# Side-chain changes in a minibinder against a bacterial cytochrome c domain-containing protein

Target, a bacterial cytochrome c domain-containing protein: MTRLIYSLIALSGLIAQTGSATELQQGEVRPAAYDARANIPTGLTREKAIRQIPAINPGEYFVPPEVGDIPTSKYGDMVKLGRNIFIDTQHYAKRYVGNGLNCSNCHLQEGRKPFAGPLWAAYPMYPEFRNKTRDVVTYEKRVQDCFRFSMNGIAPTLDSPEIKAITAYSHWLSKGAPINKELPGRGFARLSKPRDPTPVNGEKLYKENCASCHGIDGKGQKFANRGGYMFPPLWGGDSFNHGAGMSSVKDCAQFTKANMPLGKGWTLTDMEAWDVCTYIWLQDRPWDPRFGWFFNIFTPPTGGN

Starting minibinder: MSKEAFKAVFDYLVERKSSSGLKNLFFKAYLAGDKELLEELITRLKAAGEKDPELKEVYDKYIK

Co-folded model of the target and the binder:
């Protein structure tokens, strides 16, 4: 049986090896097969048998449907629009985006990559009750928040084509996933933290491991001939704002462990991921739009309340 | 992030006299909801500003 290369590069001749897809344990090193720059994940080809049912084979991740399986229908048209917004947000949703990012800059492999916030692991968990707010949160509301914070922008309305399209894309990617069951690869990697991280170590690690792609100044590298970034800015005015999940040390470290350096995921130690993300975390970025100017808030009240 | 981690980052930023970094640290301490930590960091920045005009300018711009 011939395996086809993920990202549509066809190999003539020999069958790709298929025997390595073991269910990932917390903190376990993942093979470098998920290099988004290569777009050629070994062992996870699109055109081989696609598993729609999670955990049929222990150690394997849920396999979303391939782009060629998008139906020819009004639903399928909305799925395609959602995919386009996800990959090229700068073109398809520009009026809602306040920075130069595309959704896929962090949701790697077009929202398919385990431990990079895969959409097939998020969508089936909603609607979700949240104890902190004592309220049910919809998937659409979470997509709105991604526009507000990760994209430093303005959220489309809940019934907008943009929200419907991203929701349809996520729904389609999740075909066959069980409702309200946590799938392997959801969110980011879990890490130990044996000590407090330090920004001195983080700065050194960033210069040695990250700066070649993301720039010594964190400003990333734009595509030459289209909107957005080949390597996204990690801070500064064209990156995610302080309200984004990735602006926390924890989310940054968990993402970094599994996915960075690009093509070399799982090669940093847990503590190195924490250290480098403390350095990234302390950098300047746009304010969280839910708060006013920071220093007015810090003026001590004279009377109480 | 622990209170000790916040203080280590504070010291790092003070040594480098990073105006924008200190602004961001105080915002993140505010978001953490630890009023005691926030007040301690403000007190430390004020004290550092008494010895260094650049840090006093940061205090005056963002805290005062």
């Amino acid at each position: 049986m011939t395996r086809l290369i993920y990202s549509l590069i066809a190999l003539s001749g020999l069958i790709a090896q298929t025997g390595s897809a073991t269910e990932l344990q917390q903190g376990e090193v993942r093979p470098a097969a998920y290099d988004a720059r290569a777009n050629i994940p070994t062992g996870l080809t699109r055109e081989k048998a696609i598993r729609q049912i999670p955990a049929i084979n222990p150690g394997e991740y849920f396999v979303p449907p391939e782009v060629g399986d998008i139906p020819t229908s009004k639903y399928g048209d909305m799925v395609k629009l959602g995919r386009n917004i996800f990959i090229d947000t700068q073109h398809y949703a520009k009026r809602y985006v306040g920075n130069g990012l595309n959704c896929s800059n962090c949701h790697l492999q077009e929202g398919r990559k385990p431990f990079a916030g895969p959409l097939w692991a998020a969508y089936p968990m909603y609607p979700e009750f949240r104890n902190k707010t004592r309220d049910v949160v919809t998937y659409e509301k979470r997509v709105q928040d991604c526009f507000r914070f990760s994209m430093n922008g303005i959220a489309p309305t809940l019934d907008s084509p943009e929200i419907k399209a991203i929701t349809a894309y996520s729904h389609w990617l999740s075909k066959g996933a069980p409702i309200n069951k946590e799938l392997p690869g959801r969110g980011f990697a879990r890490l130990s933290k044996p000590r407090d991280p330090t920004p001195v170590n983080g700065e050194k690690l960033y210069k040695e491991n990250c700066a070649s792609c993301h720039g010594i100044d964190g400003k990333g590298q734009k595509f030459a001939n289209r909107g957005g970034y080949m390597f996204p800015p990690l801070w500064g005015g064209d990156s995610f704002n302080h309200g984004a999940g990735m602006s926390s040390v924890k989310d940054c470290a968990q993402f970094t462990k599994a996915n960075m350096p690009l093509g070399k995921g799982w090669t940093l130690t847990d503590m190195e991921a924490w250290d480098v993300c403390t350095y990234i975390w302390l950098q300047d970025r746009p304010w969280d739009p839910r708060f006013g100017w920071f220093f007015n808030i810090f003026t001590p009240p004279t009377g109480g309340n | 992030m622990s209170k000790e981690a916040f203080k280590a980052v504070f010291d790092y930023l003070v040594e480098r006299k990073s105006s924008s970094g200190l602004k961001n640290l105080f915002f993140k301490a505010y978001l953490a909801g630890d009023k005691e930590l926030l007040e301690e960091l403000i007190t430390r920045l004020k004290a550092a500003g008494e010895k260094d005009p650049e840090l006093k300018e940061v205090y005056d711009k963002y805290i005062k």

All structures were computed models of the target and binder together, and all binding outcomes were predicted from them rather than measured.

## The binder's second helix

The first candidate carried Leu25Tyr, and its predicted binding was weaker than that of the starting design, which remained the reference (the best design so far). Binder Leu25 had rested against target Trp281, whereas the tyrosine variant could not be placed reliably on the target. The larger, more rigid ring may have fitted poorly beside the tryptophan.

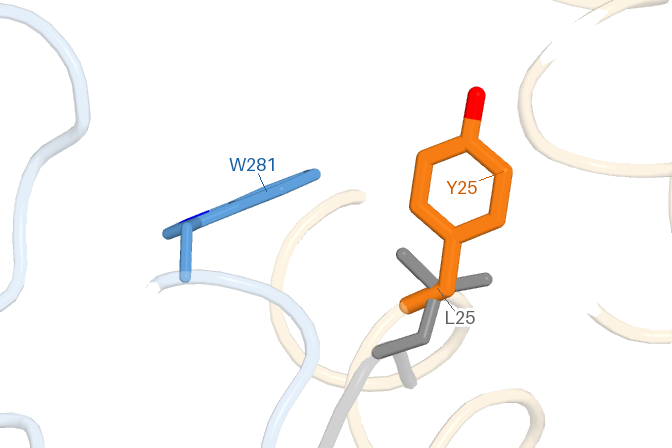
Leu25Tyr beside target Trp281, with the old side chain in gray, the new one in orange and the target in blue. Here and below, any dashes link polar atoms that lie close in one sampled model; a bond that most other predictions lack is treated as absent in the text.

Asn24Val was computed to be favorable. Binder Asn24 had hydrogen-bonded to target His242, Asp284 and the backbone of Gln283. Valine gave up those bonds, stayed against His242 and added contact with target Leu282. Elsewhere, binder Tyr62 reached target Thr299, and binder Tyr30 left target Ile297. A compact nonpolar group may have suited this site better than an amide, whose hydrogen bonds must repay the cost of shedding water. This candidate became the reference.

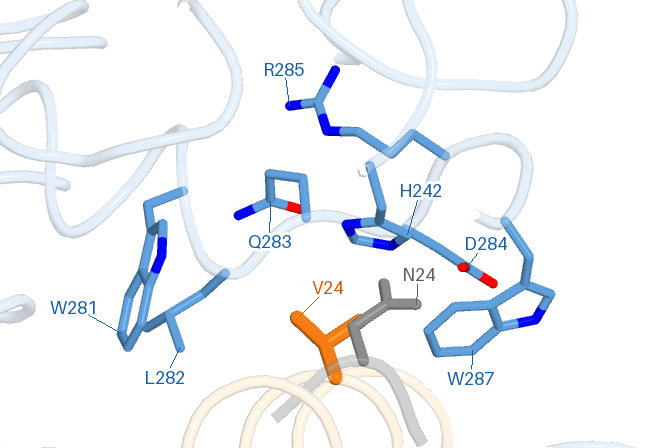
Asn24Val among target residues including His242, Leu282, Gln283 and Asp284.

The predicted effect of Phe27Val was negative, and the change was dropped. In the reference, binder Phe27 lay among target His242, Trp287, Phe291 and Phe295, of which valine reached only Trp287. The binder also shifted, and its Lys23 lost a salt bridge to target Asp284. Valine was probably too short to fill this aromatic pocket.

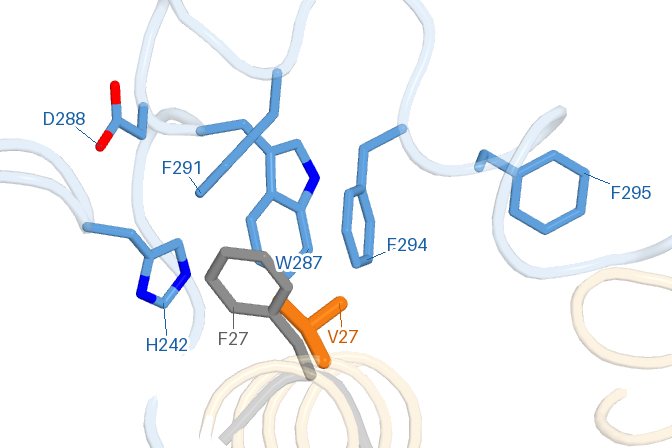
Phe27Val with target His242, Trp287, Phe291 and Phe295 among the surrounding residues.

Gly21Trp gave a large predicted loss and was not kept. Binder Gly21 had only grazed target Leu282, and with tryptophan there the model yielded no dependable binding arrangement. Having no side chain, glycine may have let the helix approach the target more closely than a bulky indole could.

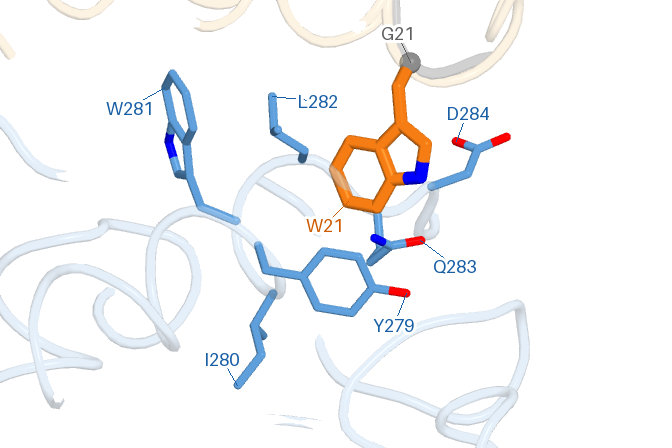
Gly21Trp, with the variant laid onto the earlier design's pose, near target residues Tyr279 through Asp284.

Phe27Tyr was predicted to be advantageous. The binder's ring still lay against target His242 and Trp287, and although it no longer met Phe291 or Phe295, the tyrosine formed a hydrogen bond to the backbone of target Asp288. Binder Tyr30 moved from target Phe294 to Pro300 and Pro301, binder Ile42 reached target Phe298, and binder Tyr62 left target Thr299. The hydroxyl plausibly gave the ring a polar anchor while preserving much of its packing. Tyr27 joined Val24 in the new reference.

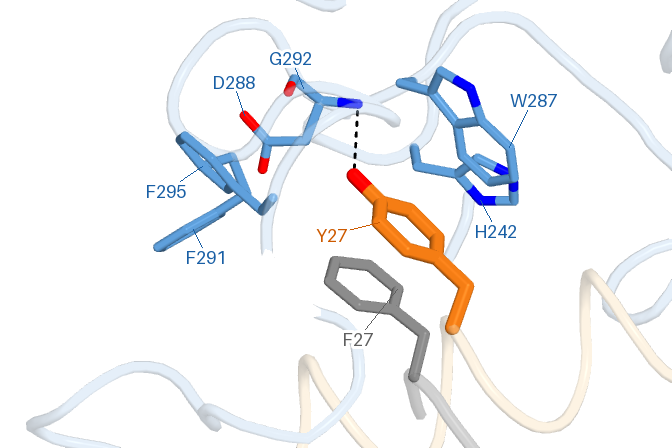
Phe27Tyr near target His242, Trp287, Asp288, Phe291 and Phe295.

## The third and fourth helices and the target's distal loop

Ile63Tyr was predicted to be tolerated, with essentially no effect, so the reference stood. Neither residue at binder position 63 made lasting contact with the target, which probably explained the indifference. Binder Val9 gained contact with target Leu282, while binder Val24, Tyr30 and Ile42 lost contact with target Asp284, Pro300 and Phe298, respectively.

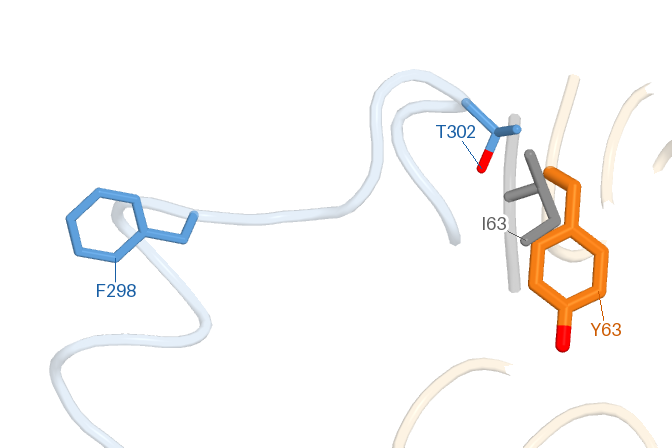
Ile63Tyr shown with target Phe298 and Thr302.

With Leu38Lys, predicted binding was much weaker, and leucine was retained. Binder Leu38, in the third helix, had made a hydrophobic contact with target Ile297, whereas lysine merely brushed Phe298. Binder Val24 and Tyr30 also parted from target Asp284 and Pro300, but the previous candidate had tolerated those losses. The likelier cause was a charged group replacing a nonpolar one beside a hydrophobic stretch of loop.

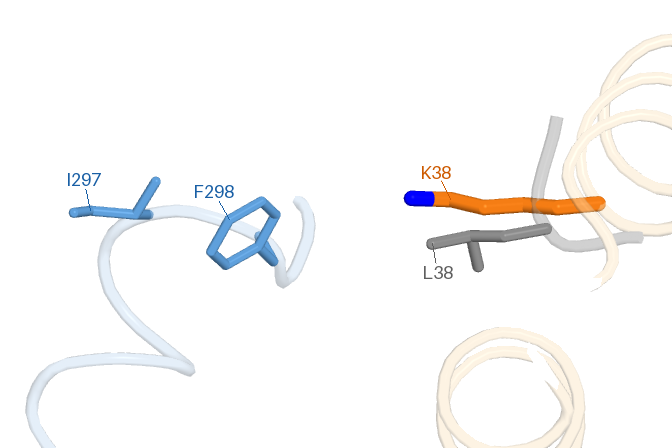
Leu38Lys next to target Ile297 and Phe298.

## The first helix and the amino terminus

Leu13Phe was computed to be strongly unfavorable and was discarded. Binder Leu13 had sat against target Leu282, but the phenylalanine variant had no trustworthy placement from which to read new contacts. Crowding by the broader ring was one possible explanation.

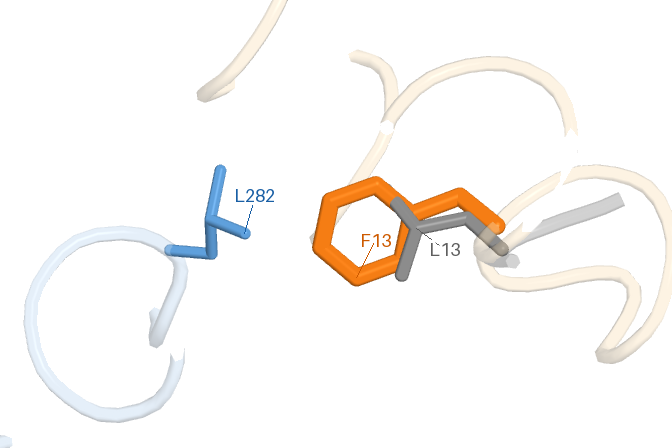
Leu13Phe beside target Leu282.

At the same position, Leu13Ile also produced a large predicted loss. Isoleucine did not sustain the contact with target Leu282, and the binder shifted, losing the salt bridge from its Lys23 to target Asp284 and the packing of its Val24 against that aspartate. Isoleucine matches leucine in size but branches nearer the backbone. Together, these candidates suggested that the site depended on leucine's shape as well as its hydrophobicity, and Leu13 stayed.

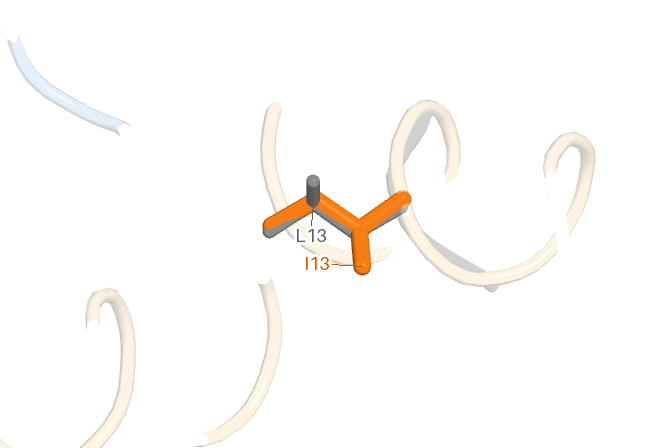
Leu13Ile, with the old binder laid onto the new pose and no target residue near enough to be drawn.

The predicted effect of Ser2Thr was neutral, and the reference was unchanged. Binder Ser2, in the amino-terminal loop, had hydrogen-bonded to target Asp196, and threonine did the same. Both carry a hydroxyl, and the extra methyl group apparently mattered little.

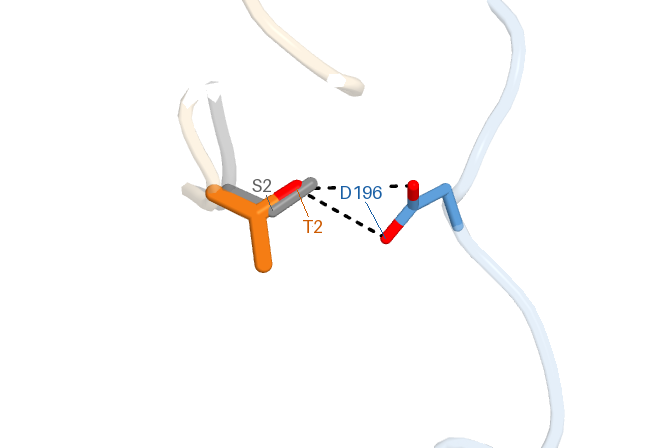
Ser2Thr beside target Asp196.

## The paired helices, from target Pro199 to the aromatic loop

Leu31Gly was predicted to be severely damaging and was not carried forward. Binder Leu31, in the second helix, had leaned on target Phe291, while glycine made no persistent contact. Target Phe298 also exchanged binder Ile42 for Tyr30 as a partner. Removing the side chain probably cost hydrophobic burial, and glycine's flexibility may also have loosened the helix.

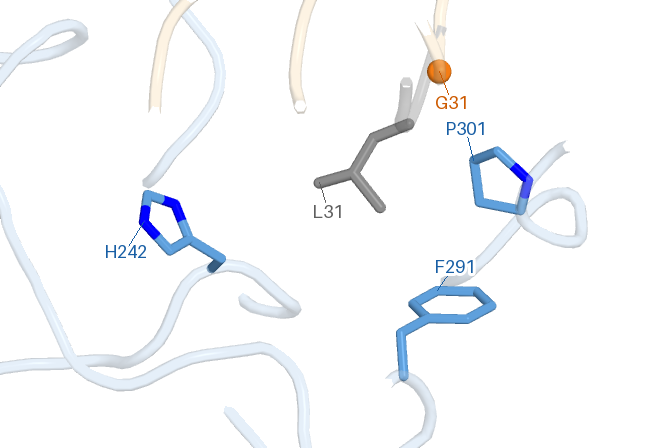
Leu31Gly with target His242, Phe291 and Pro301.

Val9Ser brought a predicted gain. Binder Val9, in the first helix, had touched target Pro199, whereas serine lay against target Leu282. Binder Met1 gained contact with target Pro197, and binder Tyr30 left target Pro300. The smaller residue may have let the helix settle more comfortably, but no hydrogen bond from serine to the target appeared, and the contacts did not clearly explain the result. Ser9 entered the reference alongside Val24 and Tyr27.

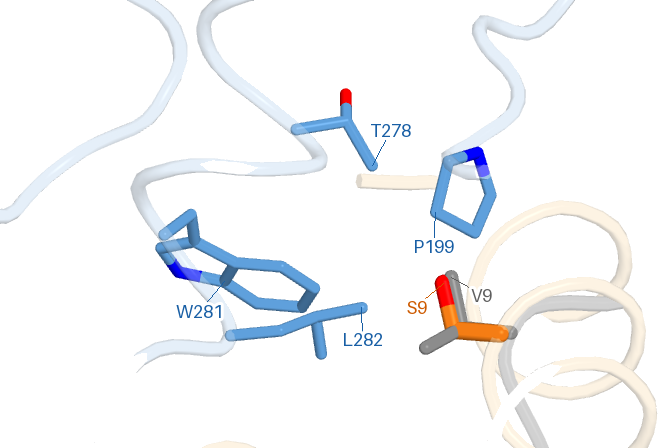
Val9Ser among target Pro199, Thr278, Trp281 and Leu282.

Tyr27Phe, which restored the starting residue, was computed to be unfavorable. Phenylalanine regained contact with target Phe291 and Phe295 but lost the hydrogen bond to the backbone of target Asp288, and binder Lys28 lost its hydrogen bond to target His242. Tyrosine, which was kept, had thus been preferred with either valine or serine at binder position 9. Its hydroxyl appeared to be worth more than the wider aromatic packing.

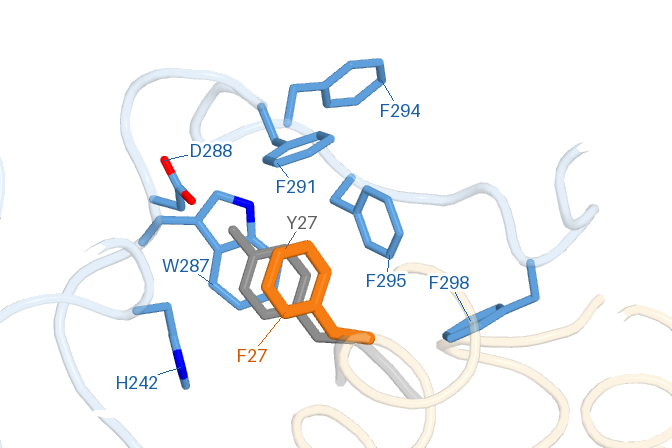
Tyr27Phe among target residues including His242, Trp287, Asp288, Phe291 and Phe295.

For Tyr12Val, the predicted effect was strongly negative, leaving the reference as it was. Binder Tyr12 had spanned target Pro199, Val200 and Leu282 and hydrogen-bonded to target Glu203. Valine still met Pro199 and Val200 but reached neither Leu282 nor Glu203. The tyrosine seemed to bridge two helical segments of the target, although this change could not separate the value of its ring from that of its hydroxyl.

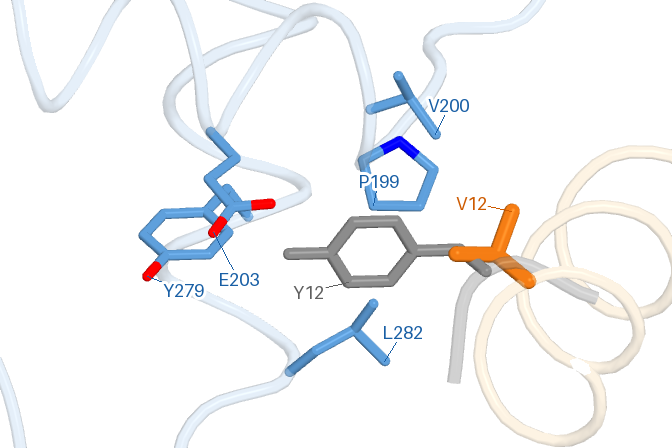
Tyr12Val with target Pro199, Val200, Glu203, Tyr279 and Leu282.

Predicted binding was weaker with Tyr27Gln, which was not adopted. Glutamine stayed against target Trp287 but lost both the His242 contact and the hydrogen bond to the Asp288 backbone. Target Trp287 also gained contact with binder Leu31 and lost it with binder Lys23. A flexible polar side chain apparently could not replace a rigid ring that both filled the pocket and positioned a hydrogen-bonding group.

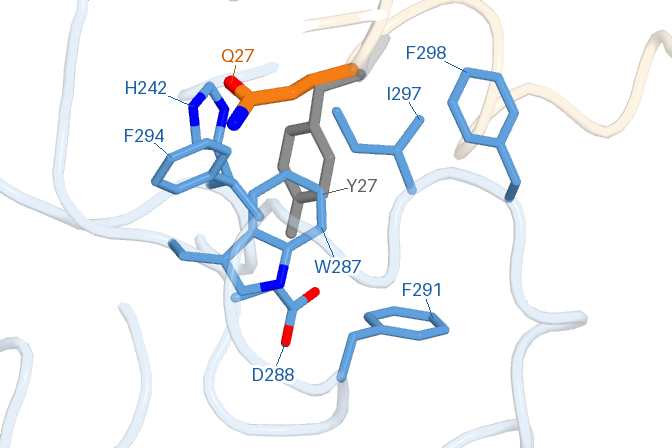
Tyr27Gln near target residues including His242, Trp287, Asp288 and Phe291.

## The interface as a whole

The best design combined Val9Ser, Asn24Val and Phe27Tyr. Its predicted binding was much stronger than that of the starting design, and its interface was modeled with confidence.

Final minibinder: MSKEAFKASFDYLVERKSSSGLKVLFYKAYLAGDKELLEELITRLKAAGEKDPELKEVYDKYIK

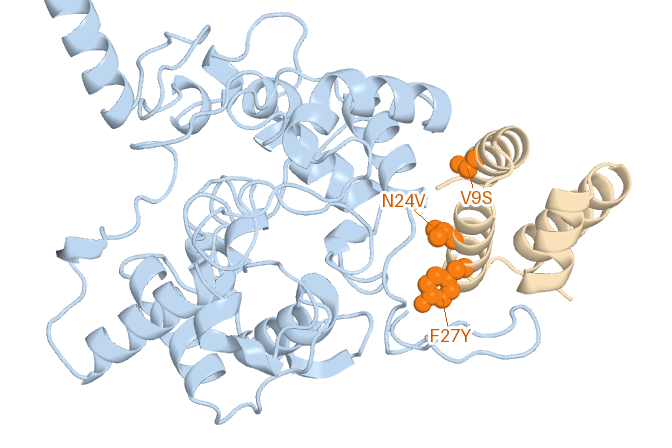
The whole final complex, with the target in pale blue, the binder in pale orange and the side chains that differ from the start as orange spheres.

The predictions favored a binder whose first two helices fitted closely around target Trp281 and Leu282. There they preferred leucine at binder positions 13 and 25, glycine over tryptophan at 21, nonpolar valine over asparagine at 24, and the smaller serine over valine at 9. Tyrosine was favored at binder positions 12 and 27, where it combined ring packing with a hydrogen bond, to target Glu203 and the Asp288 backbone, respectively. Binder Leu31 and Leu38 supplied hydrophobic partners for target Phe291 and Ile297. Salt bridges from binder Arg16 and Lys23 to target Glu203 and Asp284 were present in the final model but were not tested directly.

Binder positions 2 and 63 tolerated the changes tried. The predictions argued against adding aromatic bulk at binder positions 13, 21 or 25, moving the side-chain branch at 13, removing the rings at 12 or 27, and placing glycine at 31 or lysine at 38 against the target's hydrophobic loop.